# Editing a minibinder against an Rrf2 family protein

A tyrosine sits on the N-terminal loop of the target, an Rrf2 family protein from Gammaproteobacteria, offering both an aromatic ring and a hydroxyl group. The rest of the site is mostly helical, with leucines and phenylalanines set among polar and charged residues. The starting design was a 64-residue minibinder that met this surface with two helices.

Target sequence: MVDYRFSTSLHIMLALAYMSHRDPERLVSSSELASSTKSNPTMIRQLLVPLNEAGLIKTYRGKSGGVTLAKEAKDVSLKQIYEASFSSKLMLSRGMGNEDCPIGSNIHCVFDNVLGGMEDVLMTHLEGQNLAELLKSFIK

Starting binder: GLSEDERADVTIFAMLMLDALHSFREEVLKEGIDSAKEKSRLLASYFSKAIDMFNIYKAIRKAQ

Backbone model:
């Protein structure tokens, strides 16, 4: 089953950018984000942790609490959101470079290298794009 | 060059493919899949699901 953690995290960030533009003082609850993303509040809270640790959002506890962007949407890159979404898994994957794949050992090593190359190309496409630019595409 | 809408479509596609790729890697590790044939079939399944979701996002954006 596909884990949509990056696409859901990007949707969260877009929702926060949209709501901050309309009402800069508004804090958005995890329940509101769950409704917007067609997800549940527990999954949203789990996704908010790495986003907060990356300095992309601020969380405020309490009954009047919620979530907001930590920086302007134009200063949030899509690559930053990607890296936050896969931080621990991405770090582990990066530590297992081609050196861990003995020459001629098996087709699995070749398969993994090809998929790593695909990931790199997709990540390169995300570089230089920010949350504000992407939001404009959805509002048009 | 790409139009802004085309760039957004490619970005959404890349986003969904990255989710599929990471989900595939997690399942391979969790289930201990060690057959290239089984990995290829599973990867094709994950990519098919990502493509279906991409077409849904594309339709939503065109409808505004």

All structures and binding outcomes described here were predicted by computation, and none was measured. Each variant was made from the parent sequence, meaning the best design up to that point, and compared with it. Edited residues always belong to the binder.

1. The first variant had histidine in place of Ala14 and isoleucine in place of His22, both in the first helix. Ala14 had rested against target Leu122, while His22 had touched target Phe86 and hydrogen-bonded to Tyr82 and Glu119. Predicted affinity was far lower, and the starting design remained the parent sequence. The variant could not be placed reliably on the target, so its contacts could not show which edit did the harm.

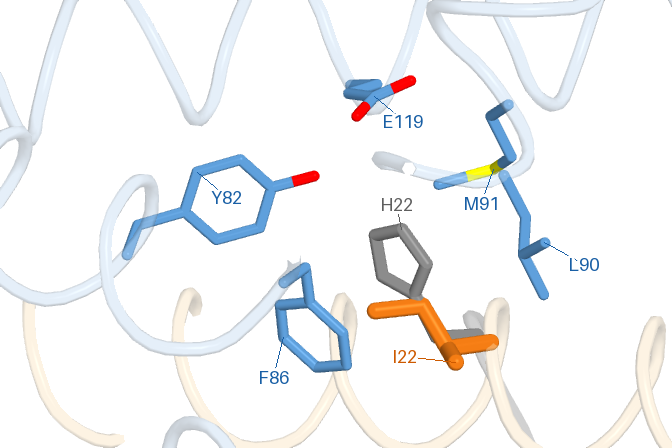
Isoleucine in place of His22 near target Tyr82, Phe86 and Glu119, with the old side chain gray, the new one orange and target residues blue. Throughout, dashed lines are the polar contacts of just the one model drawn; the discussion ignores those that don't recur across predictions.

2. Glutamate went in place of Lys49, a second-helix residue that lay against target Val2. The result was a predicted gain, and the edit was carried forward. Glu49 touched target Met1 and Val2 and hydrogen-bonded to the Val2 backbone and to Tyr4, the loop's tyrosine. A carboxylate can accept hydrogen bonds that a lysine side chain cannot, which probably helped it hold this loop.

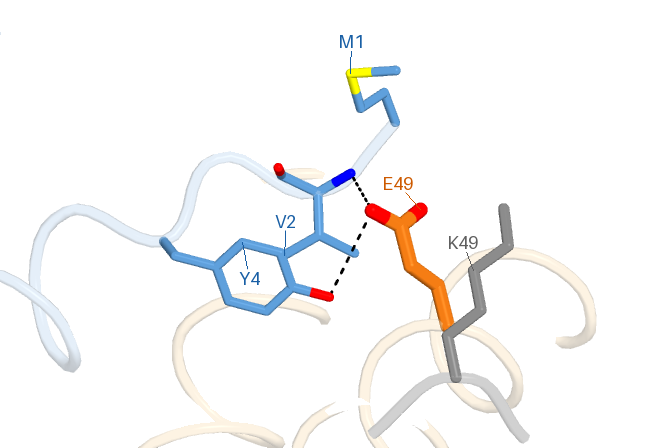
Glutamate in place of Lys49, with target Met1, Val2 and Tyr4.

3. Valine in place of Phe24 was paired with leucine in place of Arg25. The phenylalanine had contacted target Phe111 and Leu115, and the arginine had formed a salt bridge with target Glu119. Predicted affinity was about the same, so neither edit was kept. Val24 made no lasting contact, while Leu25 reached target Leu90. New packing by binder Met17 and Tyr57 may have offset what was given up.

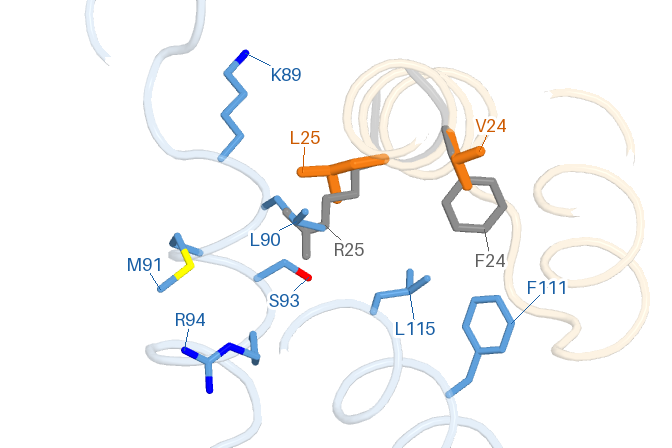
Valine in place of Phe24 and leucine in place of Arg25, with target Leu90, Phe111 and Leu115.

4. This variant carried glycine in place of Asp19 and methionine in place of Phe24. Asp19 had nestled against target Asp3, Tyr4 and Phe6, hydrogen-bonding to the backbone of Phe6 and Ser7 and to the Ser7 side chain. Phe24 had met target Phe111 and Leu115. A large predicted loss ruled the pair out. Met24 preserved those hydrophobic contacts, but Gly19 made only a backbone hydrogen bond to target Asp3. Losing the aspartate's network was the likelier cause, perhaps compounded by glycine's tendency to loosen helices, although neither edit was tested alone.

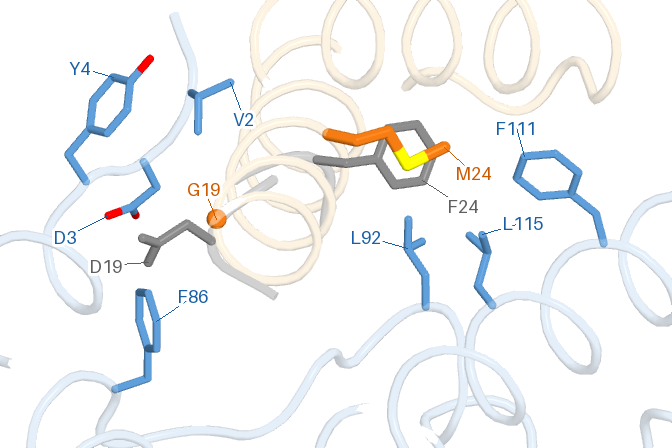
Glycine in place of Asp19 and methionine in place of Phe24, with target Asp3, Tyr4, Phe111 and Leu115.

5. At the binder's C-terminus, lysine went in place of Gln64, which only grazed target Phe138. Predicted affinity hardly moved, and the parent sequence stood. The lysine was just as loosely engaged, so its added charge probably had little to act on.

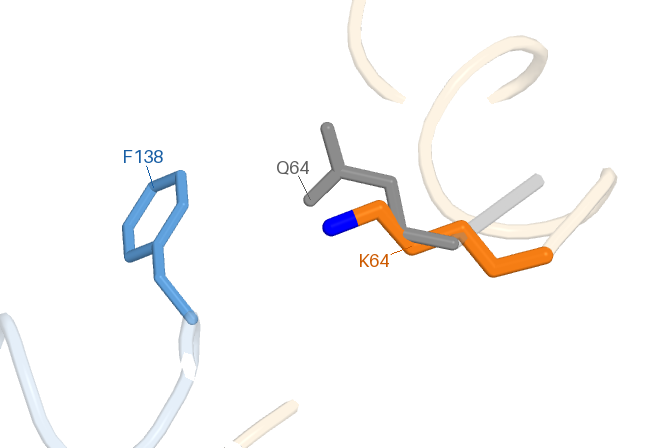
Lysine in place of Gln64, with target Phe138.

6. Tyrosine was tried in place of Lys39, which leaned on target Phe111 from the second helix. There was no clear predicted change, and the lysine stayed. Tyr39 spread across target Ile107, His108 and Phe111 and hydrogen-bonded to His108. Meanwhile, the backbone of binder Asp34 lost its bond to that histidine, so one interaction may simply have replaced another.

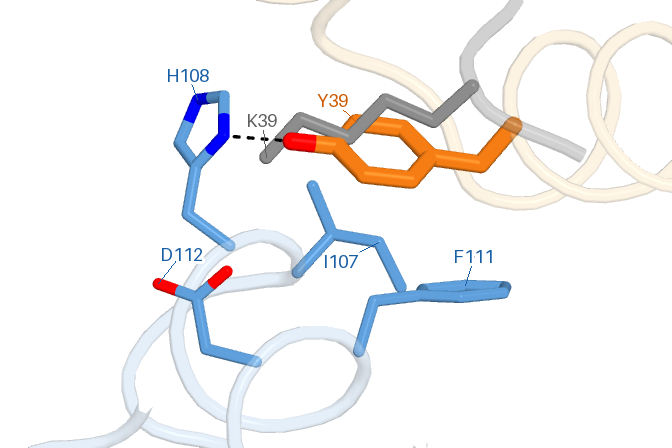
Tyrosine in place of Lys39, with target Ile107, His108 and Phe111.

7. Isoleucine in place of Leu21 came with glycine in place of Ala36. The leucine had contacted target Leu115 and Glu119, and the alanine target Ile107. Predicted affinity was higher, and both edits entered the parent sequence. Ile21 retained only the Leu115 contact, Gly36 scarcely reached the target, and binder Tyr57 settled against target Phe138. With fewer contacts at the edited positions, the structure offered no clear reason for the gain.

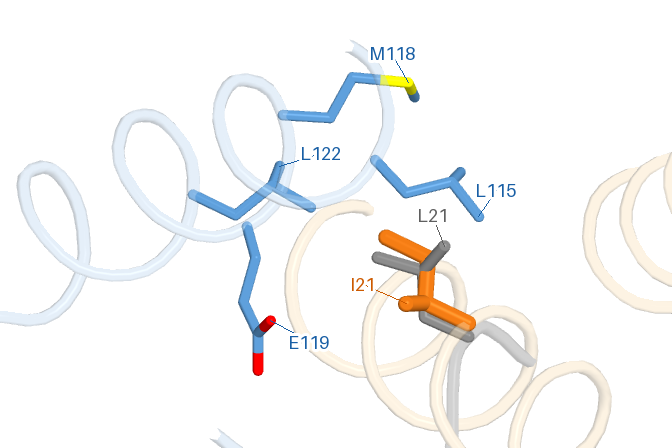
Isoleucine in place of Leu21, with target Leu115, Met118, Glu119 and Leu122.

8. Methionine went in place of Ala14, whose methyl group sat against target Leu122. The predicted loss was large, and alanine was retained. Met14 touched target Leu122 and His125, but binder Val10 lost its contact with His125. The longer side chain probably crowded a spot where the helices approach closely. The same crowding could explain the first variant, which put a bulky histidine here.

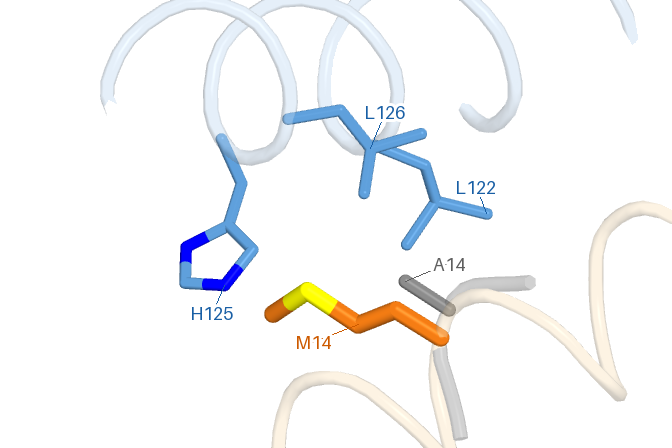
Methionine in place of Ala14, with target Leu122, His125 and Leu126.

9. The next edit put arginine in place of Glu49, which had touched target Met1 and Val2 and formed hydrogen bonds with Val2 and Tyr4. Predicted affinity came out far lower, so the glutamate stayed. Arg49 kept only the packing against Val2, and binder Leu16 lost contact with target Tyr4. Like the original lysine, arginine is a positively charged hydrogen-bond donor, apparently a poor match for this loop.

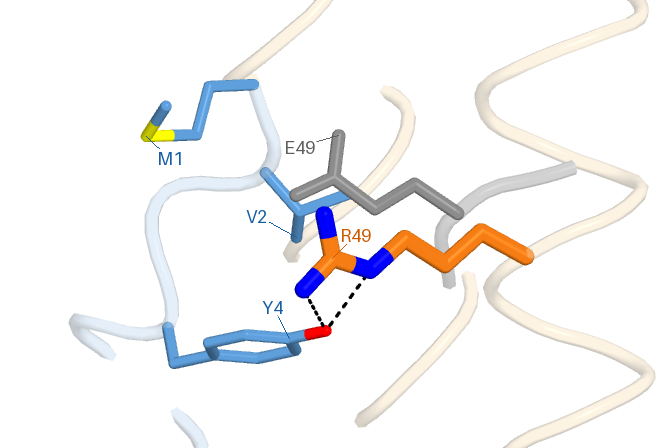
Arginine in place of Glu49, with target Met1, Val2 and Tyr4.

10. Threonine was put in place of Ser45, a second-helix residue with no persistent target contact. The variant was level with the parent sequence in predicted affinity and was set aside. Thr45 did not engage the target either, which probably explains why its extra methyl group mattered so little.

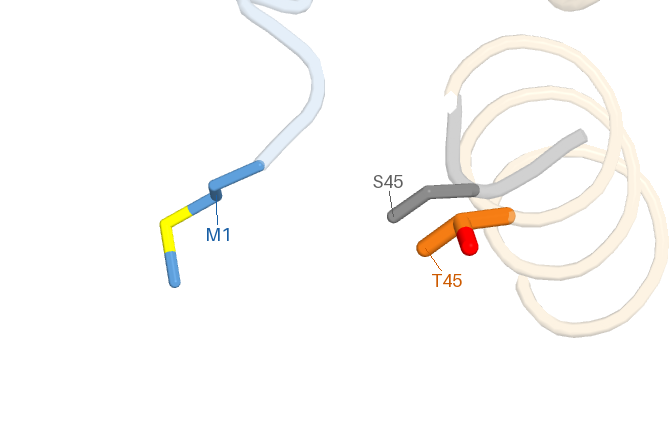
Threonine in place of Ser45, with target Met1.

11. Valine went in place of Met15, which lay against target Phe6 and Leu10. This brought a predicted gain, and the variant became the parent sequence. Val15 held both contacts and also touched target Ser7. A compact side chain may fit this patch more neatly, and valine has less flexibility to give up on binding than methionine.

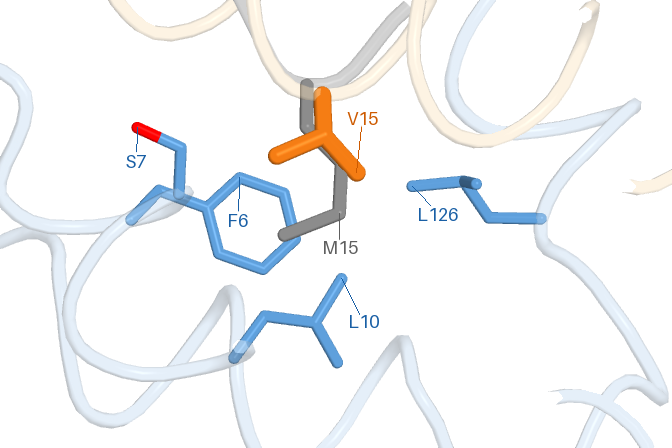
Valine in place of Met15, with target Phe6, Ser7 and Leu10.

12. Alanine in place of Gly36 restored the starting residue where glycine only brushed target Ile107, His108 and Phe111. Predicted affinity was essentially unchanged, and glycine remained. Ala36 regained its contact with Ile107 to no evident benefit. This suggested that Ile21 had supplied the gain in the seventh variant, though the parent sequence had since changed at position 15.

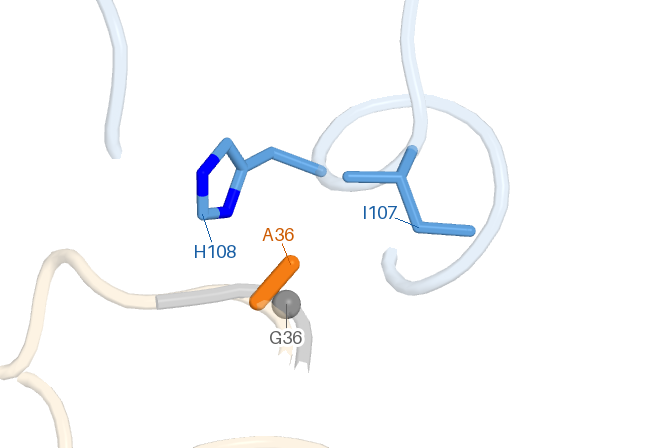
Alanine in place of Gly36, with target Ile107 and His108.

13. Near the binder's N-terminus, glutamine went in place of Glu4, which made only glancing contact with target Glu133, Lys136 and Ser137. Neither a gain nor a loss was predicted, and the edit was dropped. Gln4 lay against Lys136 and Ser137 and hydrogen-bonded to the Lys136 backbone, while binder Arg61 came away from target Phe138. These changes at the rim of the interface may have cancelled out.

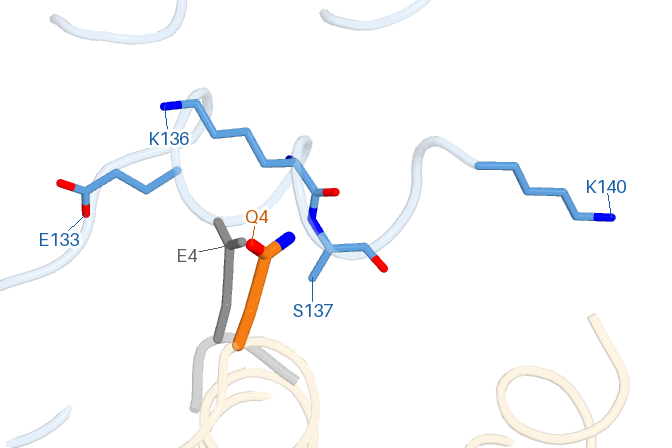
Glutamine in place of Glu4, with target Glu133, Lys136 and Ser137.

14. Arginine in place of Lys30 was combined with methionine in place of Lys39. Lys30 had no regular partner on the target, whereas Lys39 touched target His108 and Phe111 and hydrogen-bonded to the histidine. The pair gave higher predicted affinity, and both edits were kept. Arg30 stayed clear of the target, and Met39 covered target Ile107, His108 and Phe111. Elsewhere, binder Ile21 and Arg25 gained contacts and binder His22 lost its hydrogen bonds. A flexible, nonpolar side chain plausibly suits the patch around Phe111, but tyrosine had reached the same residues without benefit, and a contribution from Arg30 could not be excluded.

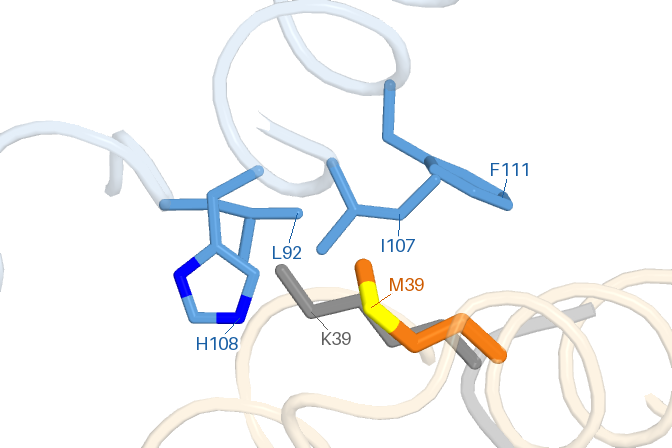
Methionine in place of Lys39, with target Ile107, His108 and Phe111.

15. This variant had methionine in place of Arg25 and glutamine in place of Arg61. Arg25 had lain along target Leu90, Leu92 and Leu115, bonding to the Leu90 backbone and forming salt bridges with Asp112 and Glu119. Arg61 had touched target Phe138 and bonded to the Ser137 backbone. Predicted affinity held steady, and the parent sequence was retained. Met25 kept the leucine contacts, Gln61 disengaged, and binder His22 regained hydrogen bonds to target Tyr82 and Glu119. Those bonds may have compensated, or the salt bridges may have added little to the nonpolar packing.

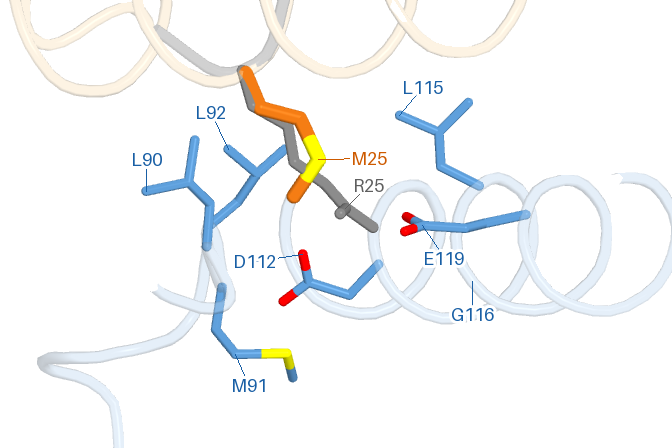
Methionine in place of Arg25, with target Leu90, Leu92, Asp112, Leu115 and Glu119.

16. Isoleucine was tried alone in place of His22, which now rested on target Phe86 and Leu90. Little changed in predicted affinity, so histidine stayed. Ile22 touched target Phe86, Lys89 and Ser93, apparently an adequate substitute. This tolerance pointed to histidine at position 14 as the main problem in the first variant, although the surrounding sequence differed.

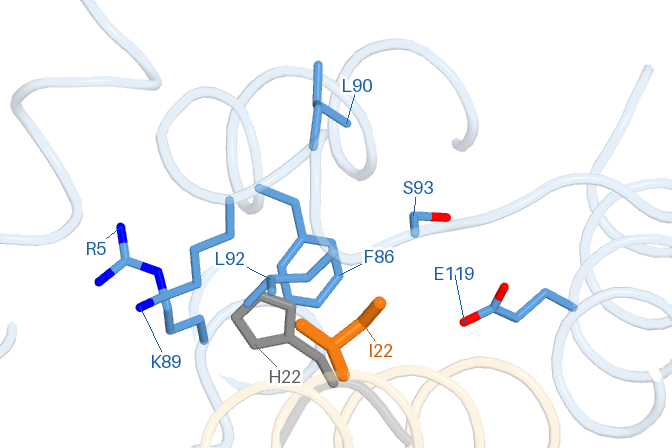
Isoleucine in place of His22, with target Phe86, Lys89, Leu90 and Ser93.

17. Histidine went in place of Glu49, which contacted target Met1 and Val2 and hydrogen-bonded to the Val2 backbone and to Tyr4. A predicted loss followed, and the edit was discarded. His49 touched only Val2 and made neither hydrogen bond. Lysine, arginine and histidine had all fallen short of glutamate, suggesting that this loop favors the reach and charge of its carboxylate.

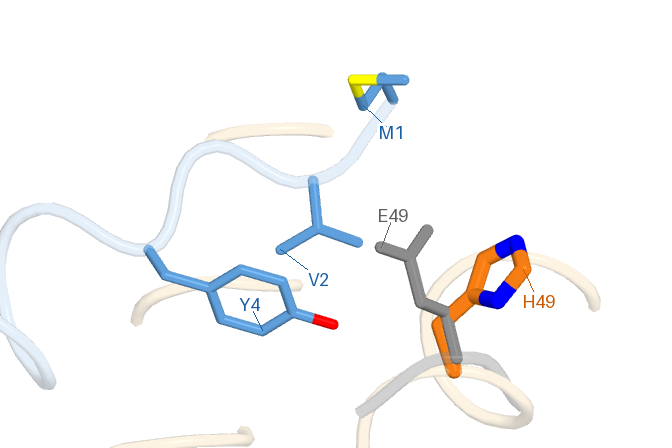
Histidine in place of Glu49, with target Met1, Val2 and Tyr4.

18. Phenylalanine was put in place of Leu43, which sat against target Phe111 and Leu115. Predicted affinity was comparable to that of the parent sequence, and leucine was kept. Phe43 met the same target residues, so the larger ring seemed to offer nothing that leucine did not already provide.

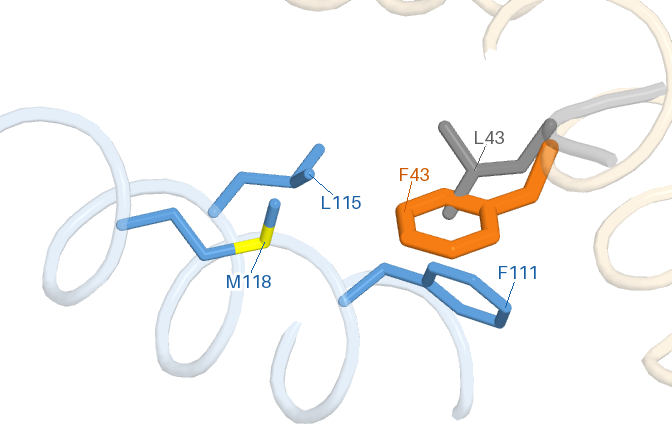
Phenylalanine in place of Leu43, with target Phe111, Leu115 and Met118.

The best design overall was the fourteenth variant, with a confidently modelled interface and far higher predicted affinity than the start. It carried valine in place of Met15, isoleucine in place of Leu21, arginine in place of Lys30, glycine in place of Ala36, methionine in place of Lys39 and glutamate in place of Lys49.

Final binder: GLSEDERADVTIFAVLMLDAIHSFREEVLREGIDSGKEMSRLLASYFSEAIDMFNIYKAIRKAQ

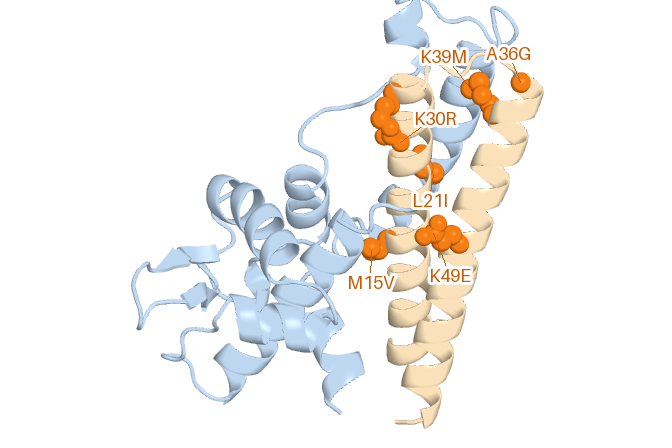
The whole final complex, with the target pale blue, the binder pale orange and side chains that differ from the start as orange spheres.

The predictions favor a binder that holds the target's N-terminal segment with carboxylates. Binder Glu49, bonded to target Val2 and Tyr4, has the clearest support. Binder Asp19, bonded to target Phe6 and Ser7, also appears important, though that evidence came from a paired edit.

Along the target's helices, the predictions favor nonpolar side chains of suitable size: a small alanine at binder position 14 against target Leu122, and a compact valine at 15 against target Phe6 and Leu10. Isoleucine at 21 against target Leu115 probably helps, as may methionine at 39 beside target Phe111. Binder positions 22, 24, 25, 36, 43 and 61 tolerated substitution, and peripheral edits at 4, 45 and 64 made little difference. For predicted affinity, the things to avoid are bulk at position 14, glycine at 19, and lysine, arginine or histidine at 49.